# Editing an antibody Fv against V-type ATP synthase subunit F

The target was V-type ATP synthase subunit F from a Clostridiaceae bacterium.

Target sequence: MAKVGVVGDLDSVIGFRALGMDVRAVRGGDEARDALTQLIKEGAAIIFLTEPLASSVQDIMDEVAEKMLPAVILIPSAGAATSIGRDRLRQSVRRATGMDILKQKLERSTETENE

Starting Fv sequence: VH: QVQLQQSGPGLVKPSGTLSLTCAVSGASLSVNVYGSWVRQSPGRGLEWIGGIFYSGYAQYSPSLKSRVTMSVDQPKNQFSLHLTSVTAADTAVYYCARRYRRKDYWGQGTLVTVSS VL: DIQLTQSPSSLSVSVGDRVTITCRASQAISSSVAWYQQKPGKAPKLLLYAASKLHSGVPSRFSGSGSGTDFTLTISSLQPEDFATYYCQHYNSPHFFGGGTKVEIK

Modelled complex:
């Protein structure tokens, strides 16, 4: 079972908890560094990181790029505050995690809202 | 061997647009790549202008945000800086830079002079 | 906006001296702080990142410390190649450089 982590601002990442992801809502570069370090130590296979935080942790991303795991994948943040930004965020995660699983959970959630 | 090569005009007229390009060789741009622009003038030292990820997400200095844009040309493995409405205060040496595989890479620097 | 103030602005020192350069933020910042060395006519060279971590290939006489508002670069025993201008940078959004510290031969 591969662990999938998500690191980002609360508004961008909170919804991914329902998808079985290990969500780390953080407020800035220091917390992002701590969250990444912890997820790596815990054996995450994939870590999604919102782009606004990535510049602060480039050293960790460079170290990880030399290793087989984890894959650190940058995603847009919803913190630029449009419905388009949230849709792009969801689509980026969908592409990276396997569309069938994420699509299935989103369809279930959407059906609940519409029904 | 990773190299950053800068190009663009060294003379720009007041109120014009400063445009510089940084071509990266020896490595391809990826989604995790961060390229930045820094300038240096005699009275102001080093000044971070902004940075951009391969995705196109850019961050800009608050003092320049209204006049600066950056872009990535993925097929050409390049990233670019555009600074509008320039004045003599924008005269500086401009550097592109990126960190890749625990190494810090800088372009050769381009002196841009804003003058009539 | 966050301001980074370096002190001193210049130093006159001798080979072998211990050099301490301070970078002070106008308000608390993250530990995403880098130190650069720059010689005339050349691009800056990264020395330290994350406040205290040594960049690859940088001699161990360089060290860094600090958190919150106060960060320091220390050169334990200055060498002839260390005469240069040094800059601190906060590389979290928004990013700022300090004003620089010129280390000159006495």
């Amino acid at each position: 079972m591969a662990k999938v982590g998500v690191v980002g601002d609360l508004d961008s990442v909170i919804g991914f908890r329902a998808l079985g992801m290990d969500v780390r809502a953080v407020r800035g570069g220091d917390e992002a560094r701590d969250a990444l370090t912890q997820l790596i130590k815990e054996g995450a296979a994939i870590i999604f990181l919102t782009e606004p935080l990535a510049s602060s942790v480039q050293d960790i991303m460079d170290e990880v790029a030399e290793k087989m795991l984890p894959a650190v994948i940058l995603i847009p943040s919803a913190g630029a505050a449009t419905s388009i930004g949230r849709d792009r965020l969801r689509q980026s995660v969908r592409r990276a995690t396997g569309m069938d699983i994420l699509k299935q959970k989103l369809e279930r959630s959407t059906e609940t809202e519409n029904e | 061997q990773v190299q950053l090569q800068q190009s663009g005009p060294g003379l720009v007229k007041p109120s014009g647009t400063l445009s510089l390009t940084c071509a990266v060789s020896g490595a391809s741009l990826s989604v995790n790549v961060y390229g930045s622009w820094v300038r240096q003038s005699p009275g102001r030292g080093l000044e971070w202008i902004g940075g951009i990820f391969y995705s196109g997400y850019a961050q800009y200095s608050p003092s320049l945000k209204s006049r600066v844009t950056m872009s990535v040309d993925q097929p050409k493995n390049q990233f670019s800086l555009h600074l509008t409405s320039v004045t003599a205060a924008d005269t500086a040496v401009y550097y592109c830079a990126r960190r890749y595989r625990r190494k810090d890479y800088w372009g050769q620097g381009t002196l841009v002079t804003v003058s009539s | 906006d966050i301001q980074l103030t370096q002190s001193p602005s210049s130093l006159s020192v001798s080979v072998g001296d211990r050099v301490t350069i301070t970078c002070r933020a106008s308000q608390a910042i993250s530990s995403s702080v880098a130190w650069y060395q720059q010689k005339p006519g050349k691009a800056p060279k990264l020395l330290l990142y994350a406040a205290s971590k040594l960049h690859s290939g940088v001699p161990s006489r360089f060290s860094g410390s600090g958190s919150g508002t106060d960060f320091t670069l220390t050169i334990s025993s200055l060498q002839p190649e260390d005469f240069a201008t040094y800059y601190c940078q906060h590389y979290n959004s928004p990013h700022f450089f300090g004003g620089g510290t010129k280390v000159e031969i006495k």

Binding was never measured; every structure and outcome described here came from a predictive model.

## CDR-H3 and the light-chain framework

The first variant carried H:Y100G (H: and L: mark the binder's heavy and light chains, each numbered sequentially, and unprefixed residues are the target's). In CDR-H3, H:Y100 only grazed target D62. This variant was predicted to bind about as tightly as the baseline, the best design so far, and was not kept. The glycine made no steady target contact, and the binder shifted its pose. The aromatic ring apparently contributed little in this design.

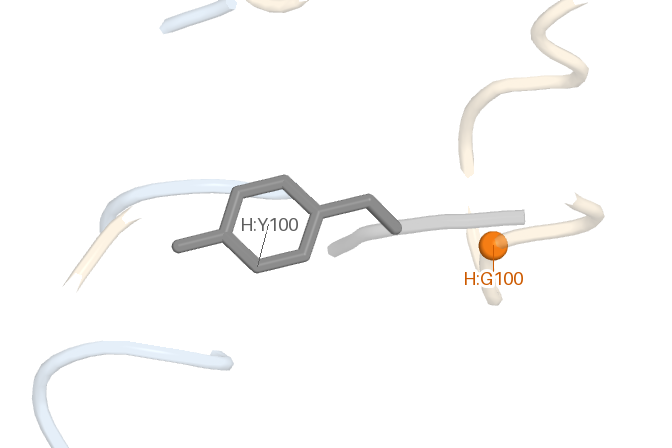
H:Y100G, with the old binder laid onto the new pose and no target residue near enough to draw; close-ups show the old side chain in gray, the new in orange and target residues in blue. Dashes in these pictures mark polar contacts in a single prediction; a bond that most other predictions lack is treated as absent in the text.

L:Y49N replaced a framework tyrosine that lay against target D59. The takeaway from the model was that binding held steady, and the tyrosine stayed. The shorter asparagine had no lasting contact with the target, while H:R101 began to pack against A65. That gain may have offset the loss.

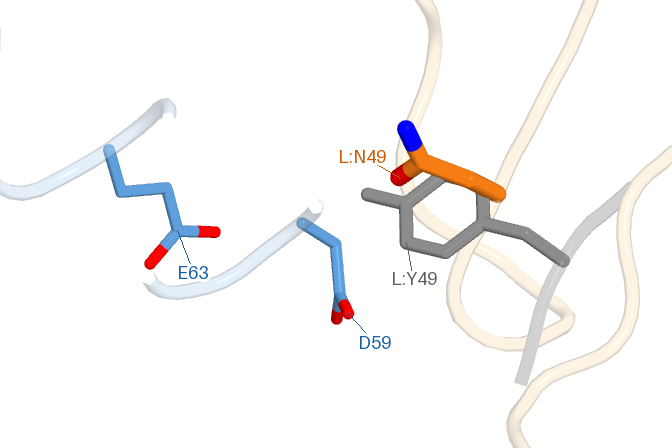
L:Y49N, shown with target D59 and E63.

## The heavy-chain loops

The next variant combined H:F53N and H:R101P. In CDR-H2, H:F53 rested on target A54 and L74, while H:R101 in CDR-H3 brushed D62 and E66. The variant's predicted grip was far looser than before, and both edits were discarded. The model could not place the binder with confidence, so there were no new contacts to read. Asparagine is a polar substitute for a ring on a nonpolar patch, and proline restricts a loop's backbone. Either could have done the damage, and this variant could not separate them.

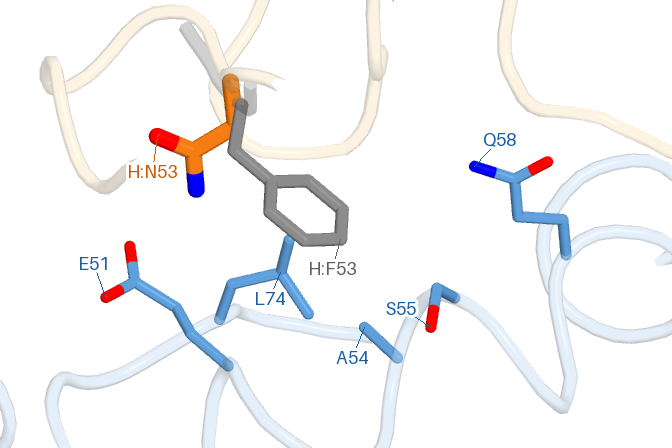
H:F53N, with the variant laid onto the earlier design's pose, shown with target E51, A54, S55, Q58 and L74.

H:V31Y enlarged a CDR-H1 residue that had only slight contact with target L74. Carrying this edit, the Fv was probably no different a binder from the baseline, according to the model, so the valine stayed. The pose shifted, and the tyrosine skimmed E51, L74, S92 and R95 without settling against any of them. Extra reach seemed to be worth little without close packing.

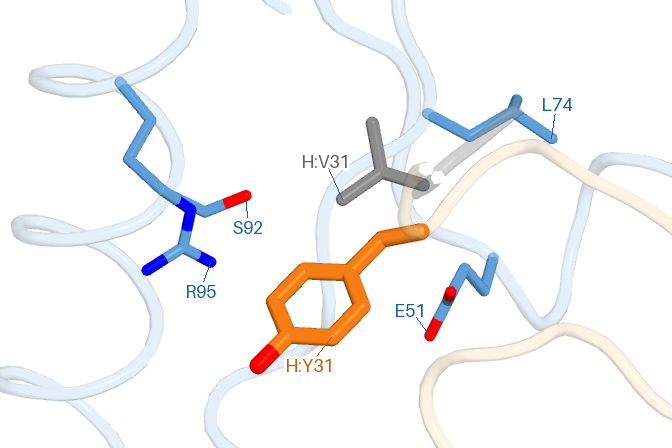
H:V31Y, with the old binder laid onto the new pose, shown with target E51, L74, S92 and R95.

## CDR-L1

L:S32H changed a serine that sat at the edge of contact with target D30, R33 and S56. Judged against the baseline, the edit diminished predicted binding, and it was dropped. No reliable pose emerged. An imidazole ring may have been too bulky for the space among those polar residues, although there was no trustworthy structure to confirm this.

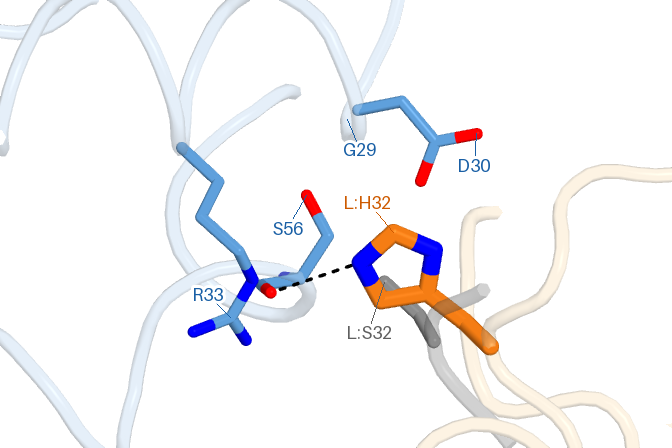
L:S32H, shown with target G29, D30, R33 and S56.

## CDR-H1 and the target strand

H:N32L removed an asparagine that packed against target M61 and hydrogen-bonded to the backbone of V72, in a strand. The variant was modelled as binding about as tightly as the baseline and was not adopted. Leucine, whose side chain cannot form hydrogen bonds, had no steady contact with the target. New hydrogen bonds appeared elsewhere, from H:Q59 to the P52 backbone, L:S30 to D30 and L:Y49 to E63, and these may have compensated.

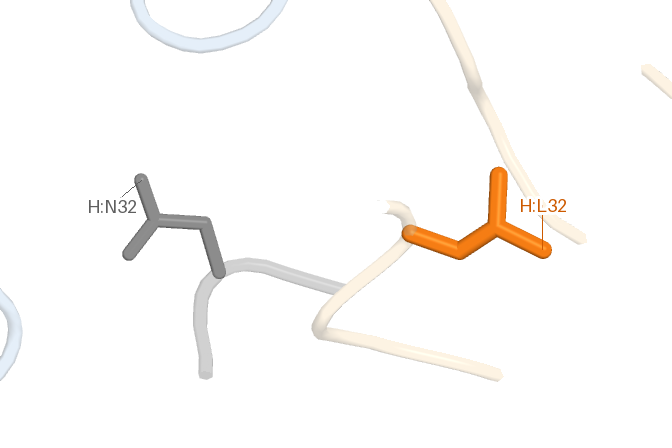
H:N32L, with the old binder laid onto the new pose and no target residue near enough to draw.

H:N32I put a β-branched side chain in place of the same asparagine, with its contacts to M61 and V72. Predicted binding again held steady, and the baseline stood. The isoleucine also failed to engage the target, the pose moved, and H:F53 picked up packing against E51. Neither hydrophobic replacement made use of the nearby methionine, yet the asparagine appeared dispensable.

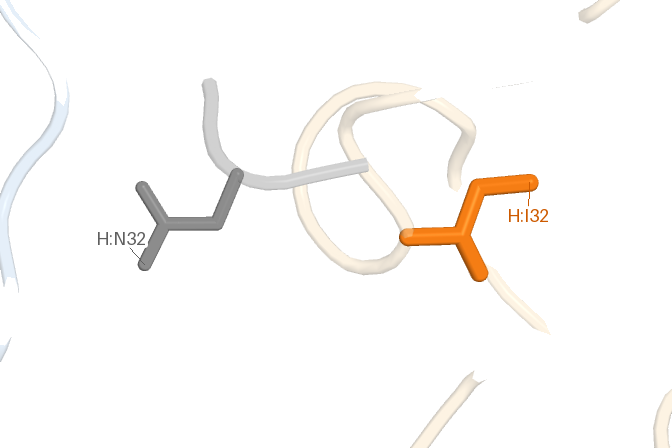
H:N32I, with the old binder laid onto the new pose and no target residue near enough to draw.

## CDR-H2 and CDR-H3

H:F53L, made alone, exchanged the ring that lay on target A54 and L74 for a smaller aliphatic side chain. The variant's computed grip was tighter than before, and it became the baseline. In a shifted pose, the leucine packed against E51 and L74. Hydrogen bonds formed from H:Q59 to the P52 backbone, L:S32 to R33 and L:Y49 to E63. Leucine probably preserved the nonpolar contact with L74 while letting both chains settle more favorably, so the benefit may have been spread across the interface.

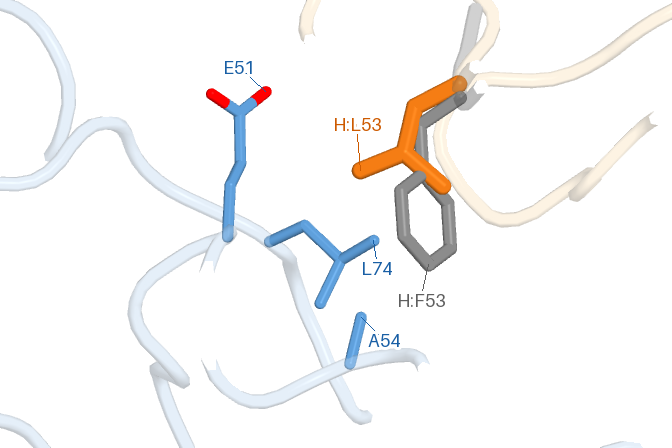
H:F53L, with the old binder laid onto the new pose, shown with target E51, A54 and L74.

H:R101Y replaced an arginine that now hovered near target D62, A65 and E66 with little real contact. Carrying the tyrosine, the Fv was predicted to be a stronger binder, and the edit was carried forward. The ring packed against A65, and H:R99 gained packing against Q58. Arginine might seem the natural partner for an acidic helix, but it had formed no salt bridge here. A flat ring covering the small alanine was probably more useful than an unpaired charge.

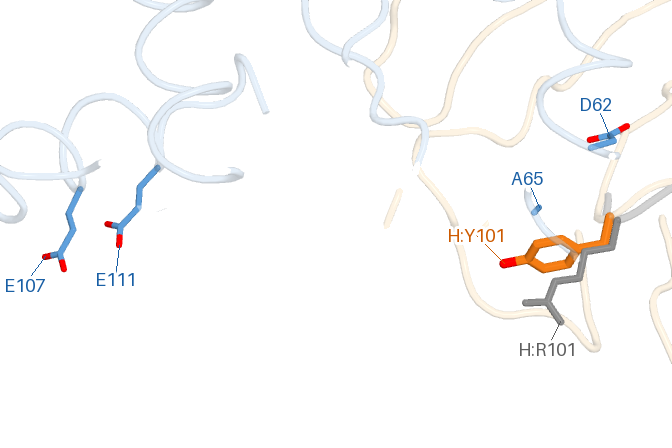
H:R101Y, shown with target D62, A65, E107 and E111.

## The light-chain loops

L:H95M altered a CDR-L3 histidine that made only glancing contact with target S55. Against the baseline, the edit reduced modelled binding and was rejected. Methionine touched S55 just as lightly, but the heavy chain lost the packing of H:L53 on A54 and H:R99 on Q58, along with the hydrogen bond from H:Q59 to S55. The local contact did not explain the result. The histidine may have helped position the neighboring heavy-chain loops.

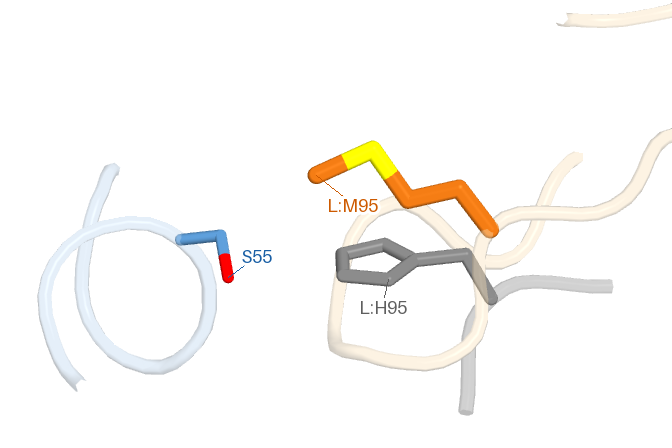
L:H95M, shown with target S55.

L:A51V and L:N92D were introduced together. L:A51, in CDR-L2, had no steady target contact, whereas L:N92, in CDR-L3, packed against G29 and S56 and hydrogen-bonded to D30 and S56. This variant was predicted to bind more tightly than the baseline and took its place, with both edits.

The valine also stayed clear of the target. The aspartate packed against S55 and S56 and hydrogen-bonded to both, including the S56 backbone. Packing appeared between H:Y34 and A54, H:Y101 and E66, and L:S30 and G29, while H:L53 lost A54, H:R99 lost Q58 and H:Q59 lost its bond to the P52 backbone. A carboxylate is a good acceptor for serine hydroxyls and backbone amides, which offered a plausible explanation, but this variant alone could not assign credit to either edit.

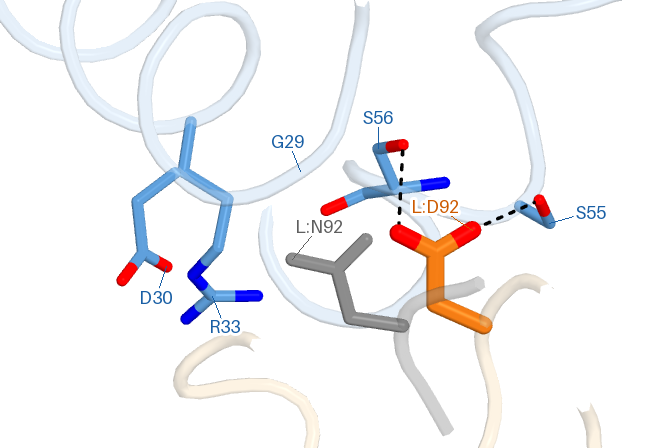
L:N92D, shown with target G29, D30, R33, S55 and S56.

L:S32G stripped the side chain from the CDR-L1 serine, which by then hydrogen-bonded to target R33. The takeaway was that predicted binding deteriorated, so the serine was retained. Glycine scarcely reached R33. Also lost were the packing of L:S30 on G29, the backbone hydrogen bond between L:Y91 and Q58, and the bond from L:D92 to S55. Taken with the histidine variant, this suggested that the site suited a small polar residue, compact enough to fit but still able to hydrogen-bond.

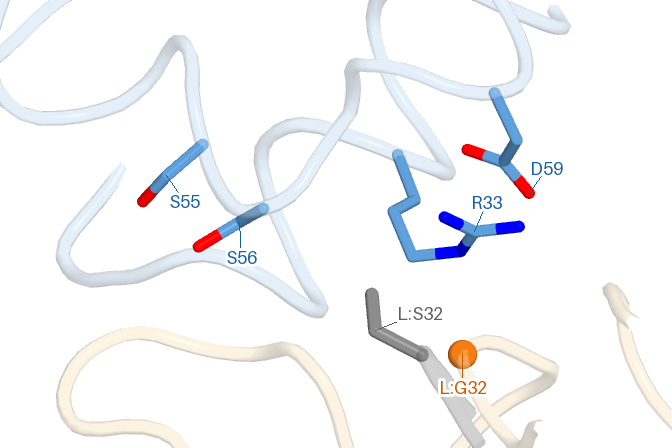
L:S32G, shown with target R33, S55, S56 and D59.

L:D92N restored the original asparagine in place of the aspartate that held target S55 and S56, leaving L:V51 unchanged. The variant's modelled grip was looser than before, and the aspartate stayed. The asparagine returned to G29, D30 and S56 and did not engage S55. H:L53 regained A54, H:Q59 regained P52 and L:S30 bonded to D30, but H:Y34 lost A54, L:S30 lost G29 and L:S31 lost its backbone bond to D30. This reversal isolated position 92 and showed that the aspartate mattered in the model, probably through its hold on the paired serines. Whether L:V51 added anything remained unknown.

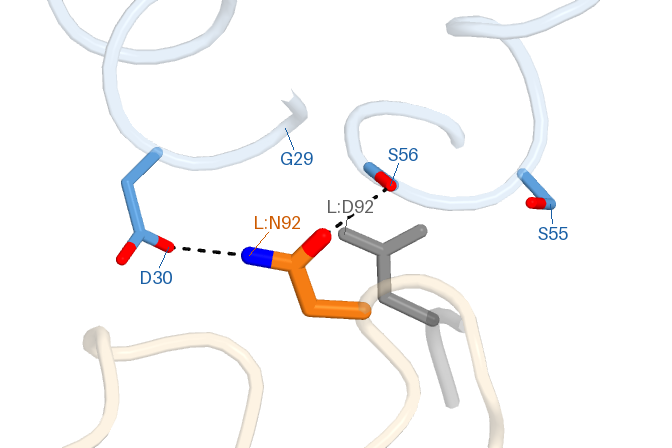
L:D92N, shown with target G29, D30, S55 and S56.

## The heavy chain along the target's helical face

H:Y57W enlarged the CDR-H2 ring that lay against target E51 and P52. With tryptophan, the Fv was expected to be no different a binder from the baseline, and the edit was not kept. The indole covered the same residues, while packing on A54 passed from H:Y34 to H:L53. Aromatic rings stack well against proline, and tyrosine apparently already supplied as much surface as this spot could use.

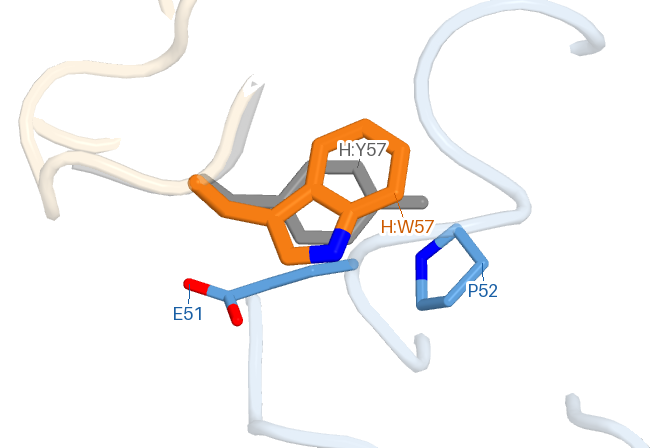
H:Y57W, with the old binder laid onto the new pose, shown with target E51 and P52.

H:R102S shortened a CDR-H3 arginine that had formed salt bridges with target E63 and E66 in the starting design, but now only hydrogen-bonded to D62 through the backbone. Relative to the baseline, the edit weakened predicted binding and was set aside. Serine kept the backbone bond. However, L:Y91 lost its backbone bond with Q58 and its packing on D59, and L:D92 no longer packed against S55. The arginine may have supported the adjacent light-chain loop, or supplied a general attraction to this acidic surface.

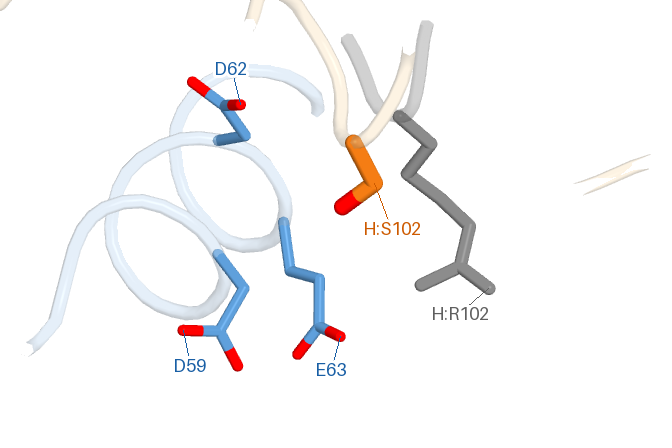
H:R102S, with the old binder laid onto the new pose, shown with target D59, D62 and E63.

H:Y100T changed the CDR-H3 tyrosine that still only grazed target D62. This variant was predicted to bind less tightly than the baseline and was not adopted. Threonine did pack against D62, but H:Y101 lost E66, and the hydrogen bonds from L:S32 to R33 and L:Y49 to E63 disappeared. L:K53 also came close to the like charge of R33. Since glycine had been tolerated here in the starting design, the missing ring was not a sufficient explanation. The branched threonine may have perturbed the loop, or the edited interface may have become more sensitive at this position.

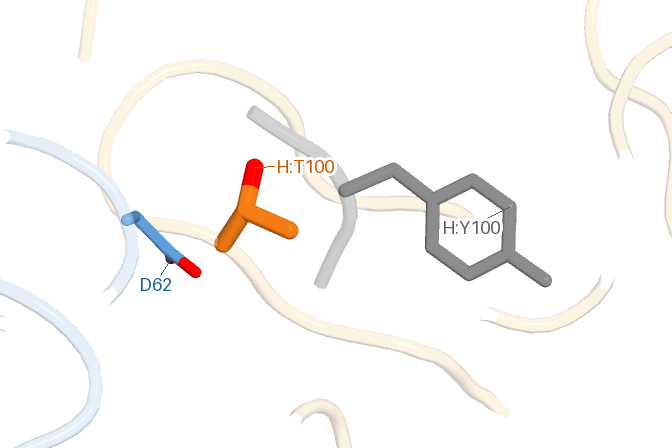
H:Y100T, with the old binder laid onto the new pose, shown with target D62.

## The resulting design

The best design carried H:F53L, H:R101Y, L:A51V and L:N92D. It was predicted to bind far better than the starting Fv, and its interface was modelled with confidence.

Its sequence: VH: QVQLQQSGPGLVKPSGTLSLTCAVSGASLSVNVYGSWVRQSPGRGLEWIGGILYSGYAQYSPSLKSRVTMSVDQPKNQFSLHLTSVTAADTAVYYCARRYYRKDYWGQGTLVTVSS VL: DIQLTQSPSSLSVSVGDRVTITCRASQAISSSVAWYQQKPGKAPKLLLYAVSKLHSGVPSRFSGSGSGTDFTLTISSLQPEDFATYYCQHYDSPHFFGGGTKVEIK

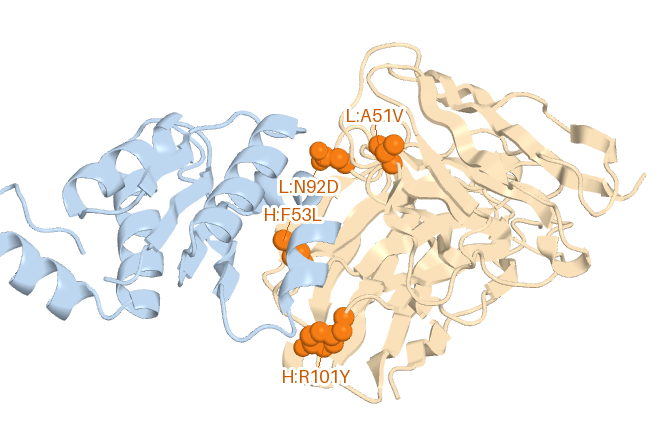
The whole final complex, with the target in pale blue, the binder in pale orange and the side chains that differ from the start as orange spheres.

## What the target wanted

The predictions favored a binder that spanned the helical surface from E51 to A65, with additional holds at D30, R33 and L74. The best-supported choices were a medium-sized hydrophobic residue at H:53 against E51 and L74, a tyrosine ring at H:101 over A65 and E66, and an aspartate at L:92 bonded to S55 and S56. They also favored a small hydroxyl side chain at L:32 for R33, and keeping H:R102 and L:H95, whose value seemed indirect.

Around these positions, H:Y34 lay against A54, S55 and Q58, L:Y91 engaged Q58 and D59, and L:K53 formed a salt bridge with E63, although none of these was tested by an edit. Larger rings at H:31 and H:57 brought no predicted gain, nor did hydrophobic residues at H:32 or asparagine at L:49.

The predictions argued against histidine or glycine at L:32, asparagine at L:92, methionine at L:95, threonine at H:100, serine at H:102, and the pairing of H:F53N with H:R101P. Several of these edits kept or even added a local contact while others were lost farther away, so the favored side chains were those that suited their own patch and also left both chains well seated on the target.